A phenylalanine sits on one helix of this target, its ring offered to whatever docks there, with acidic residues close by and a proline and an arginine a little further along. Any binder for this site has to give that ring greasy company while also dealing with the charges around it. The target is a bAvd-like domain-containing protein from a Patescibacteria group bacterium, and the binder is a 93-residue minibinder built from helices.

Target sequence: MLTGKENHTHTLPKFDIPILQKLYEFYGLLYQYLKIFPKKDRYSLGQKLESISLDIIESTFEIPRKKGQDKISLLQEASGKLDLLKFLIRLAKDTQALDNKKYVTLEEALQEIGRMLGGWLRATQEKQLPS

Starting binder sequence: DDDDDDDDDDDDDDEEILEEIFDLLARAVSRAKQLRKAKNSKNASESEINSLKSSAKSYLSQAMRKAYQLSKKNPDVFDLFHILFLLLLFLLN

Modelled complex:
Amino acid sequence: MLTGKENHTHTLPKFDIPILQKLYEFYGLLYQYLKIFPKKDRYSLGQKLESISLDIIESTFEIPRKKGQDKISLLQEASGKLDLLKFLIRLAKDTQALDNKKYVTLEEALQEIGRMLGGWLRATQEKQLPS
Amino acid sequence: DDDDDDDDDDDDDDEEILEEIFDLLARAVSRAKQLRKAKNSKNASESEINSLKSSAKSYLSQAMRKAYQLSKKNPDVFDLFHILFLLLLFLLN
């Protein structure tokens, strides 16, 4: 059931531009912090952190192009990668590659991204009509 | 004599343009991932690295042109333009 559109021709689809903004803000911070990682961590933990972050960003560009269960599956995969990222960021603090202030900054961003991803998943599941 | 209020279809075109932008961005990020893997492996030739850079830049240029067109009709797309610029800066480093 489609309500009549109000000539509101200017409205972009509200796909998750805010999550993209937050992810880029997070990546920008991570990129700067990785430059001062100890050498022993830069090419192991640091590369892993960057790789997972880019995987999540790639997902946010792919998810809007999917529908139904494929979209739900990608959202769930992105959530799992986010959980792994949260774990590795904490590991970076525990092994002193990040100081506590940088850890808190990144963790707070990841928590917000997680809330956005969870909301996106829930909204996608609610649009799934029974067949 | 138009048979309806299909009016403009501008919203449909905008949504299609946005989907194309996201496809191009996904392709650019995929190339950036390959580029970083190639640089880390030390097995990649300079030619392969340059090809990956060129491909990523091409996808980003196409996405930026489409985002610019979209921003003329939908001013709220400016944040997307900013995201595209940041991604381009990443690929240049």
């Amino acid at each position: 059931m489609l309500t009549g559109k109000e000539n509101h021709t200017h409205t972009l689809p509200k796909f998750d531009i805010p999550i993209l903004q937050k992810l880029y803000e997070f990546y920008g911070l991570l990129y700067q912090y990785l430059k001062i990682f100890p050498k022993k961590d830069r090419y192991s933990l640091g590369q892993k952190l960057e790789s997972i972050s880019l995987d999540i960003i790639e997902s946010t560009f792919e998810i809007p192009r999917k529908k139904g269960q494929d979209k739900i599956s990608l959202l769930q995969e992105a959530s799992g990668k986010l959980d792994l990222l949260k774990f590795l960021i904490r590991l970076a603090k525990d092994t002193q590659a990040l100081d506590n202030k940088k850890y808190v900054t990144l963790e707070e961003a990841l928590q917000e991204i997680g809330r956005m991803l969870g909301g996106w998943l829930r909204a996608t599941q609610e649009k799934q009509l029974p067949s | 004599d138009d048979d309806d209020d299909d009016d403009d279809d501008d919203d449909d075109d905008d949504e299609e343009i946005l989907e194309e932008i996201f496809d191009l961005l996904a392709r650019a990020v995929s190339r950036a991932k390959q580029l970083r893997k190639a640089k880390n492996s030390k097995n990649a030739s300079e030619s392969e690295i340059n090809s990956l850079k060129s491909s990523a830049k091409s996808y980003l240029s196409q996405a930026m042109r489409k985002a610019y067109q979209l921003s003329k009709k939908n001013p709220d797309v400016f944040d997307l333009f900013h995201i595209l610029f940041l991604l381009l800066l990443f690929l240049l480093n």

The phenylalanine is F61 of the target. In the starting design, binder residues L25 and V29 pack against it from helix 1, the long first helix. Further along that helix, binder K33 forms salt bridges with target D55 and E58, and binder R36 pairs with target E50. Helix 3 of the binder lies over a second greasy stretch, where its I83, L86 and F90 meet target L20, Q21, Y24, Y27, Y31 and L54. Target L12 and P13, in a loop, touch both ends of the binder's chain path: E15 and L18 on one side, L70, N74 and V77 on the other.

Structures and outcomes here are all computed, not measured: each effect is read from how a structure prediction model scores the interface. Each candidate is compared with the baseline, the best design so far. Try to answer each question before reading on.

## Candidate 1: V29K

How would V29K change the binder's engagement with the target? V29 sits midway along helix 1 of the binder, where its small greasy side chain packs on target E58 and F61.

Result: It is predicted to weaken engagement, and the baseline stays as it was. The model does not settle on a reliable placement for this variant, so the lysine's contacts cannot be read. A likely reason is that a charged side chain is a poor replacement for a greasy one beside F61, even with an acidic residue nearby.

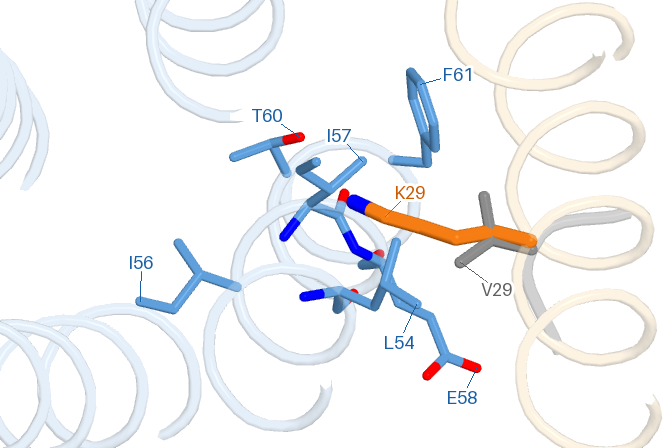
Close-up of V29K laid onto the earlier design's pose, near target E58 and F61, with the old side chain gray, the new one orange and the target's residues blue. The close-ups each come from a single predicted structure, whose polar contacts are dashed; the text goes by what most predictions agree on, which may be fewer bonds.

## Candidate 2: E15F

Rate E15F as a modification to the binder's binding. E15 lies near the start of helix 1 and packs on target P13, in the loop.

Result: Harmful, most likely, by the model's reckoning, so the baseline is unchanged. Again the predicted placement is too uncertain to say what the new phenylalanine touches. The mutation trades a negative charge for a large aromatic ring, but the contacts cannot show why that costs the design.

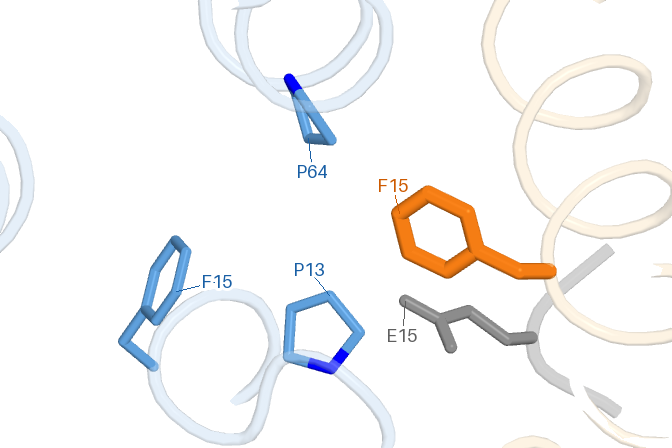
Close-up of E15F with target P13, F15 and P64.

## Candidate 3: D14Q/V29R

Suppose D14Q/V29R were present. Would this binder become a poorer binder of the target? D14, at the start of helix 1, has no steady contact with the target. V29 packs on target E58 and F61.

Result: Yes, a poorer one is expected, and the baseline is kept. No trustworthy pose emerges, so the new contacts stay unknown. The two mutations come together and cannot be separated, though arginine at 29 brings the same apparent problem as lysine there: a charge where a greasy side chain met F61.

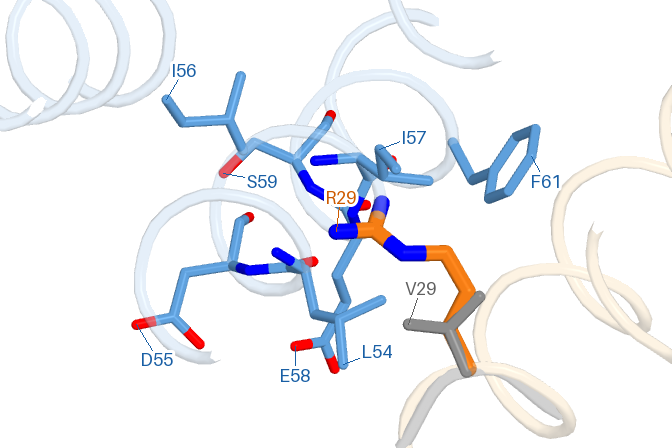
Close-up of V29R laid onto the earlier design's pose, near target D55, E58 and F61.

## Candidate 4: D23Y/N40Y

Can you tell whether the D23Y/N40Y variant is better, worse, or the same as the baseline for binding the target? Both positions are on helix 1. D23 packs on target R65 and forms a salt bridge with it; N40, near the helix's far end, packs on target Q47.

Result: Better, according to the prediction, and this pair becomes the new baseline. Y23 still packs on R65 but gives up the salt bridge. Y40 packs on target Y43 and Q47 and hydrogen-bonds to E50. Elsewhere, binder L80 now packs on target F15. The larger, aromatic Y40 probably helps by reaching more of the target than asparagine did, but the pair was tested as one, so neither mutation can claim the gain.

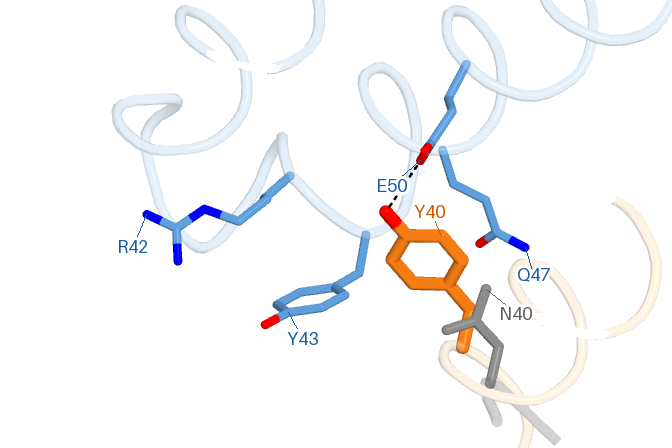
Close-up of N40Y with target R42, Y43, Q47 and E50.

## Candidate 5: L18F/L80R

How would L18F/L80R change the binder's engagement with the target? In the current baseline, L18 on helix 1 packs on target L12, and L80 on helix 3 packs on target F15.

Result: The model expects weaker engagement, and the baseline does not move. Yet the contact list grows: F18 packs on target L12, P13 and F15, R80 still packs on F15, and binder L84 picks up F15 and L20. Contacts alone therefore do not explain the drop. One possible cost is the charge that arginine brings into a greasy patch, though the pairing leaves F18 equally open to suspicion.

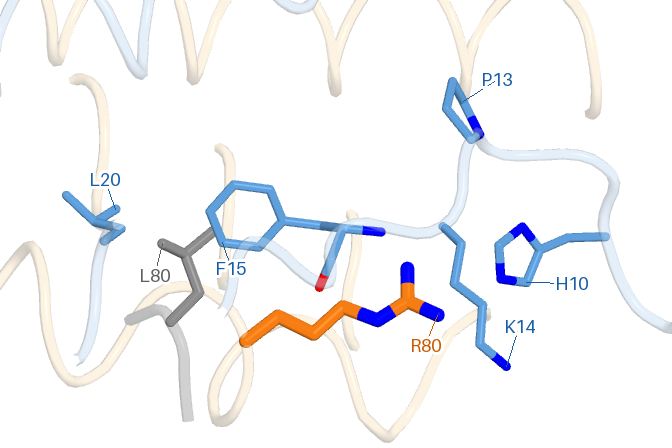
Close-up of L80R with target H10, P13, K14, F15 and L20.

## Candidate 6: L91R

Rate L91R as a modification to the binder's binding. L91 is close to the end of helix 3 and only grazes target Y27 and L54.

Result: Harmful, most likely, on the computed ranking; the baseline remains. This is a useful surprise, because R91 looks busy. It hydrogen-bonds to target Y27, packs on Y27 and Y31, and forms a salt bridge with E50. Meanwhile binder F22 and L80 both lose their packing on target F15. Perhaps the new polar contacts do not repay the cost of putting a charge among largely greasy and aromatic neighbors.

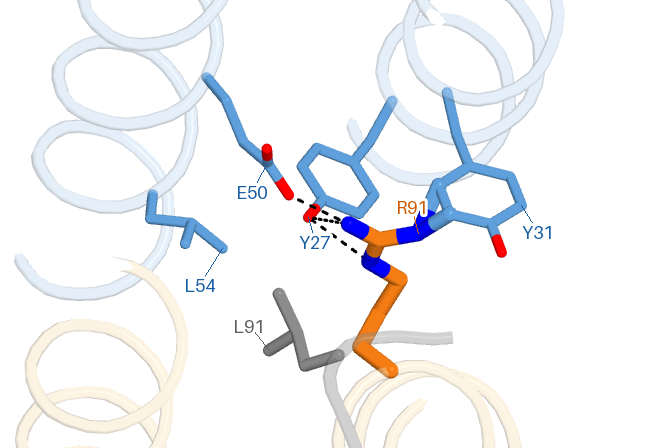
Close-up of L91R with target Y27, Y31, E50 and L54.

## Candidate 7: L80M

Suppose L80M were present. Would this binder become a poorer binder of the target? L80, on helix 3, packs on target F15.

Result: No, it should be about as good as before, and the baseline is retained. M80 makes only slight contact with F15, while binder A26 gains packing on target F61 and K33 on E58. Leucine and methionine are both greasy and similar in size, which probably explains why the exchange matters so little.

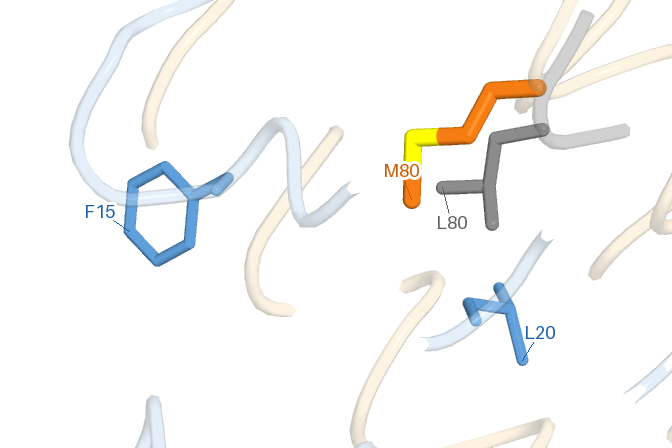
Close-up of L80M with target F15 and L20.

## Candidate 8: L86K/F90P

Can you say whether the L86K/F90P variant is better, worse, or the same as the baseline for binding the target? Both residues are on helix 3. L86 packs on target Y24, and F90 packs on target Y27, G28 and Y31.

Result: Better, the model predicts, and both mutations are carried forward. The contacts point the other way: K86 touches Y24 only lightly, and P90 does the same with Y31. Two greasy side chains have given up much of their grip, so the listed contacts do not explain the gain. Nor does this test show which of the two mutations is responsible.

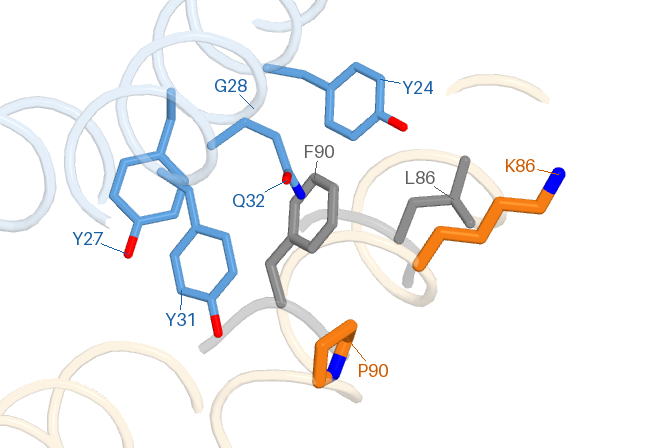
Close-up of F90P and L86K with target Y24, Y27, G28 and Y31.

## Candidate 9: L87I

How would L87I change the binder's engagement with the target? L87, next to the new K86 on helix 3, packs on target Y24, Y27 and I57.

Result: Engagement is predicted to stay essentially unchanged, so the baseline stands. I87 keeps Y24 but no longer packs on Y27 or I57, and binder V77 gains packing on target L12. The two side chains are equally greasy and the same size, differing only in shape, which likely keeps the effect small.

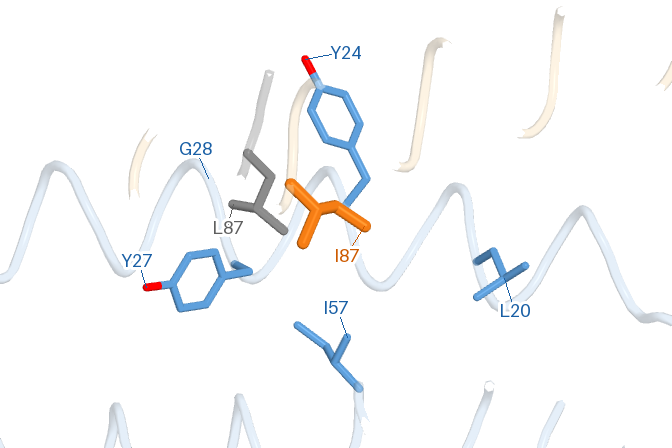
Close-up of L87I with target L20, Y24, Y27 and I57.

## Candidate 10: E19D

Rate E19D as a modification to the binder's binding. E19, on helix 1, has only a light touch on target R65.

Result: Beneficial, most likely, in the model's estimate, and D19 joins the baseline. The shorter acid forms a salt bridge with target K14 and packs on R65. Other residues gain too: binder E15 packs on K14, L80 on L12, and L91 on L54. The charge is the same before and after, so the likely benefit is that the shorter side chain is better placed between two positively charged target residues.

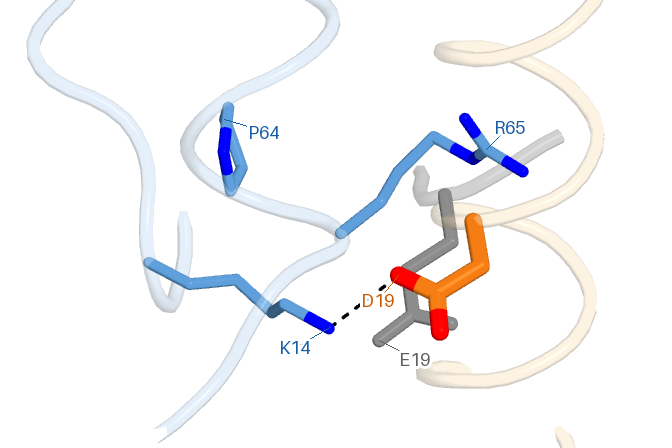
Close-up of E19D with target K14, P64 and R65.

## Candidate 11: Y23M/L80K

Suppose Y23M/L80K were present. Would this binder become a poorer binder of the target? Y23, on helix 1, packs on target R65. L80, on helix 3, now packs on target L12, F15 and F61.

Result: Yes, a poorer one by prediction, and the baseline holds. M23 still packs on R65, but K80 has only a faint contact with target I17. Binder D19 swaps its salt bridge with K14 for one with R65, plus a hydrogen bond to R65 from its backbone. The packing of E15 on K14 and of K86 on Y24 disappears. Replacing a greasy side chain with a charged one at 80 is a plausible cause, though the methionine may contribute.

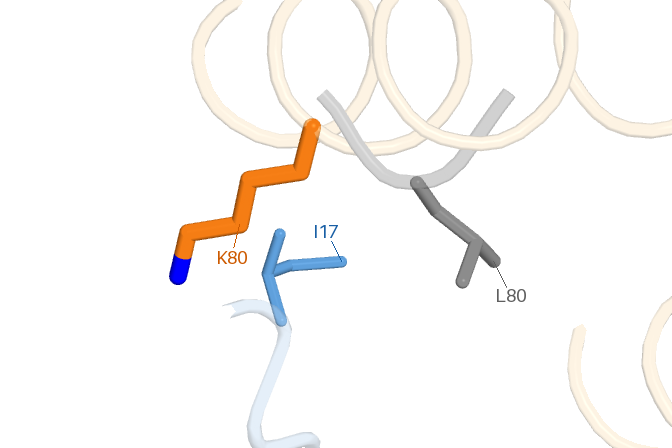
Close-up of L80K near target I17, with the old binder laid onto the new pose.

## Candidate 12: S30R

Can you judge whether the S30R variant is better, worse, or the same as the baseline for binding the target? S30, on helix 1, barely meets target E58.

Result: About the same, as far as the model can tell, and the baseline is kept. R30 packs on E58 and forms a salt bridge with it, and binder R36 gains packing on target Y31. A new salt bridge with no predicted benefit may seem odd, but E58 already has a positively charged partner in binder K33, so a second one may add little.

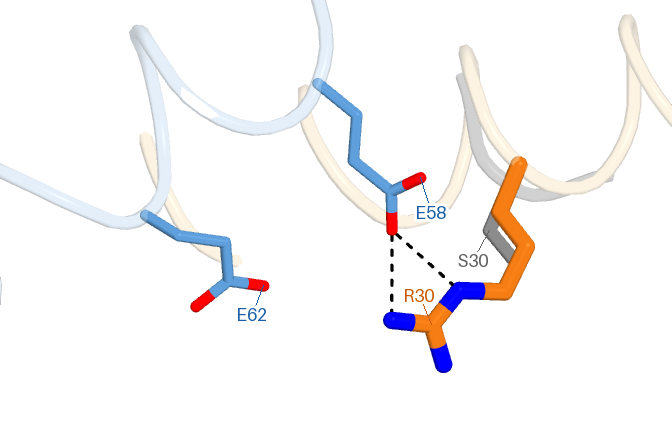
Close-up of S30R with target E58 and E62.

## Candidate 13: A26I/L84F

How would A26I/L84F change the binder's engagement with the target? A26, on helix 1, packs on target E62. L84, on helix 3, packs on target F61.

Result: Engagement is predicted to weaken by a large margin, and the baseline survives. Both new side chains touch more of the target: I26 packs on E58, F61 and E62, and F84 on L20, I57 and F61. Elsewhere, D19 exchanges its K14 salt bridge for one with R65, and L80 loses L12. Two bulkier side chains near F61 may crowd the interface, but the test cannot say which does more harm.

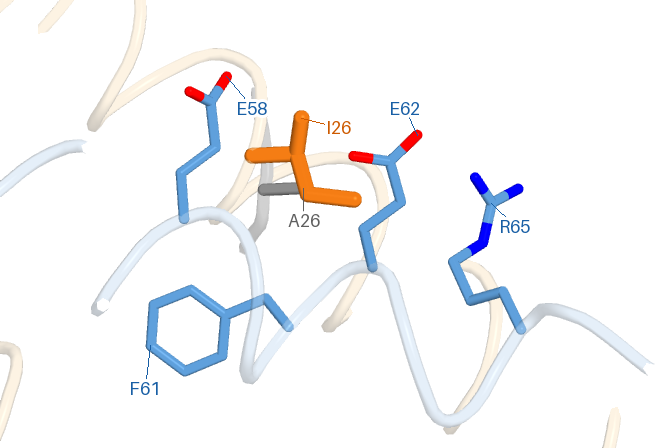
Close-up of A26I with target E58, F61, E62 and R65.

## Candidate 14: E15Q

Rate E15Q as a modification to the binder's binding. In the current baseline, E15 packs on target K14 and forms a salt bridge with it.

Result: Harmful, most likely, as modelled, and E15 stays. Q15 has no steady contact with the target, and the whole pose shifts. D19 loses its own salt bridge with K14, L80 loses L12, and I83 loses Y24, while R36 gains Y31. Glutamine is nearly the same size as glutamate but carries no charge, so the lost attraction to K14 is the probable reason.

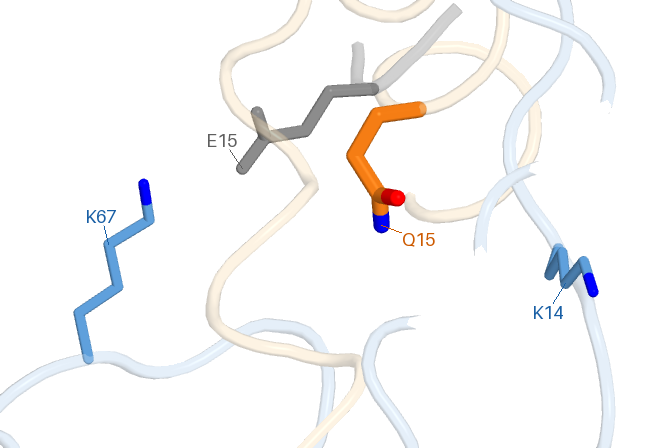
Close-up of E15Q with target K14 and K67.

## Candidate 15: S30N/I83Y

Suppose S30N/I83Y were present. Would this binder become a poorer binder of the target? S30 lightly touches target E58. I83, on helix 3, packs on target L20, Q21 and Y24.

Result: No, the prediction puts it about level with the baseline, which stays in place. N30 touches E58 as lightly as serine did. Y83 keeps Q21 and Y24 but drops L20. Binder V29 gains L54, while L80 loses F15, K86 loses Y24 and L87 loses Y27. Tyrosine's ring can still pack against this greasy surface, which may be why the pair roughly breaks even.

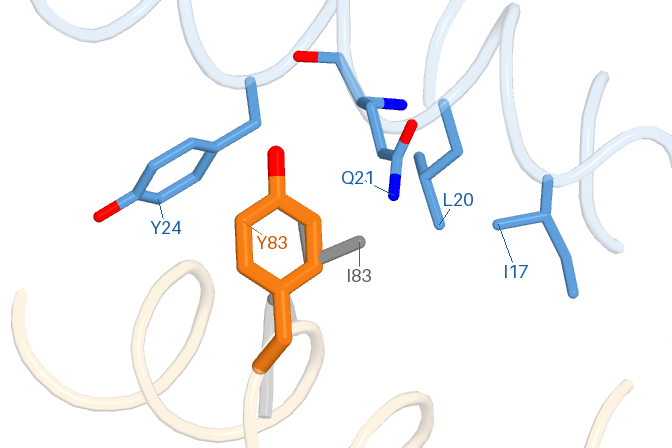
Close-up of I83Y with target I17, L20, Q21 and Y24.

## Candidate 16: N74Y

Can you tell whether the N74Y variant is better, worse, or the same as the baseline for binding the target? N74 is in the loop just before helix 3 and makes only slight contact with target L12 and P13.

Result: Better, on the model's ranking, and Y74 enters the baseline. The tyrosine packs firmly on both L12 and P13, and binder L18 also gains packing on L12. A26 loses its contact with E62. A large aromatic ring probably suits this greasy pair better than a small polar side chain does.

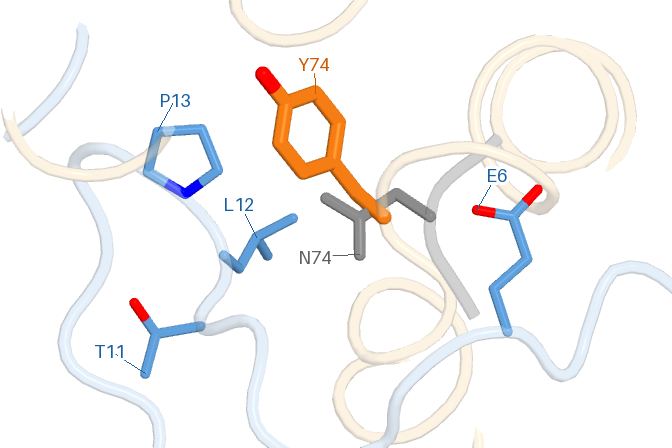
Close-up of N74Y with target T11, L12 and P13.

## Candidate 17: E15L/P90F

How would E15L/P90F change the binder's engagement with the target? E15 packs on target K14 and forms a salt bridge with it. P90, near the end of helix 3, packs on target Y31.

Result: A much weaker engagement is predicted, and the baseline is untouched. L15 packs on P13 instead of K14, F90 still packs on Y31, and the pose shifts. D19 moves its salt bridge from K14 to R65, V29 loses I57, and Y74 loses P13; A26 gains E62 and L84 gains L20. Losing the negative charge opposite K14 may contribute, but this pair alone cannot divide the blame.

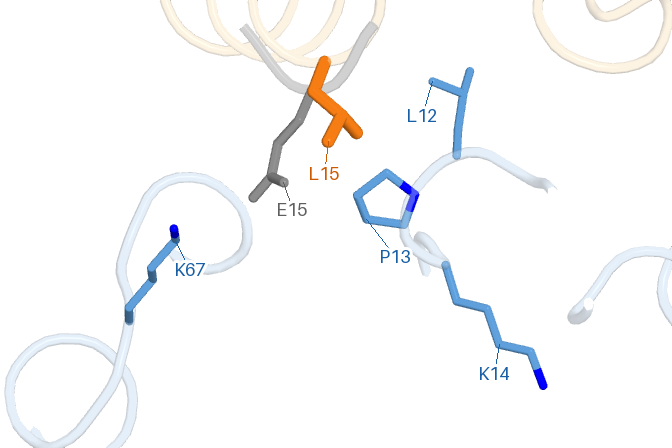
Close-up of E15L with target L12, P13, K14 and K67.

## Candidate 18: P90F

Rate P90F as a modification to the binder's binding. This is one half of the previous pair, tested alone, with E15 left in place. P90 packs on target Y31.

Result: Harmful, most likely, and by a large margin in the prediction; the baseline stands. F90 packs on Y31 just as proline did, so its own contacts do not explain the fall. The changes appear elsewhere: E15 no longer packs on K14, L18 loses P13, and D19's salt bridge moves from K14 to R65, while L84 gains L20. Phenylalanine at 90 is enough by itself for a large predicted loss, so the share due to E15L in the previous candidate remains unknown.

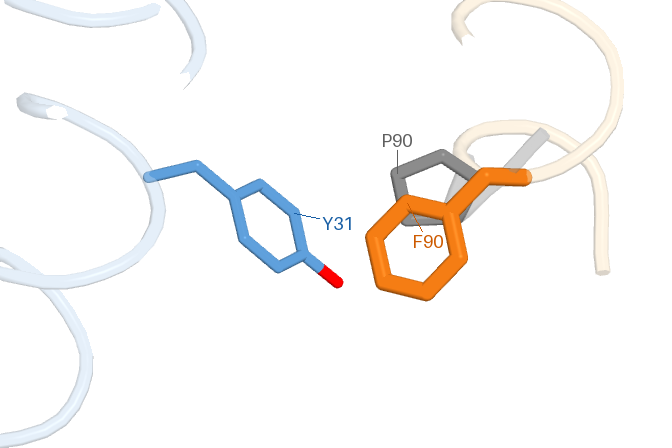
Close-up of P90F with target Y31.

## The design that comes out ahead

The overall best is the candidate that added N74Y. It carries D23Y, N40Y, L86K, F90P, E19D and N74Y, and it is predicted to be far better than the starting design, with a confidently modelled interface.

Final binder sequence: DDDDDDDDDDDDDDEEILDEIFYLLARAVSRAKQLRKAKYSKNASESEINSLKSSAKSYLSQAMRKAYQLSKKYPDVFDLFHILFKLLLPLLN

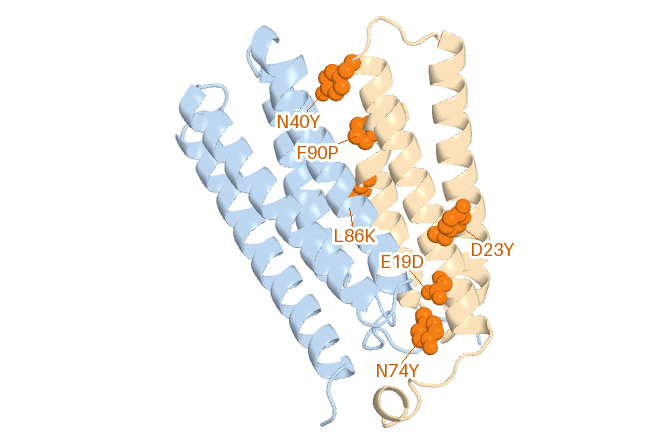
The whole final complex, with the target in pale blue, the binder in pale orange, and the side chains that differ from the start as orange spheres.

## What this target wants from a binder

The predictions favor a greasy core with charges kept to its edges. Around target F61, they favor valine at binder position 29 over lysine, and arginine there also fails alongside a second mutation. At 80, leucine and methionine look interchangeable, while both pairs that put a positive charge there do worse. At 91, leucine beats arginine despite the arginine's extra polar contacts. At 87, leucine or isoleucine will do.

Near target K14 and R65, the predictions favor acids: glutamate at 15, where glutamine alone does worse, and aspartate at 19 rather than glutamate. Along the acidic side of the site, K33 and R36 keep their salt bridges with D55, E58 and E50 in the final model, though neither was varied. A further positive charge at 30 adds nothing predicted.

Tyrosine at 74 suits target L12 and P13. Tyrosines at 23 and 40 arrived together, so their separate worth is unknown. At 90, proline is favored over phenylalanine, for reasons the contacts do not reveal, and the value of lysine at 86 was never isolated.

What to avoid, then, is a charge placed in the greasy core, the loss of the acid facing K14, and probably extra bulk at 26 and 84, although those two were enlarged only together. Above all, a longer contact list is no guarantee: several candidates here touch more of the target and are still predicted to bind less well.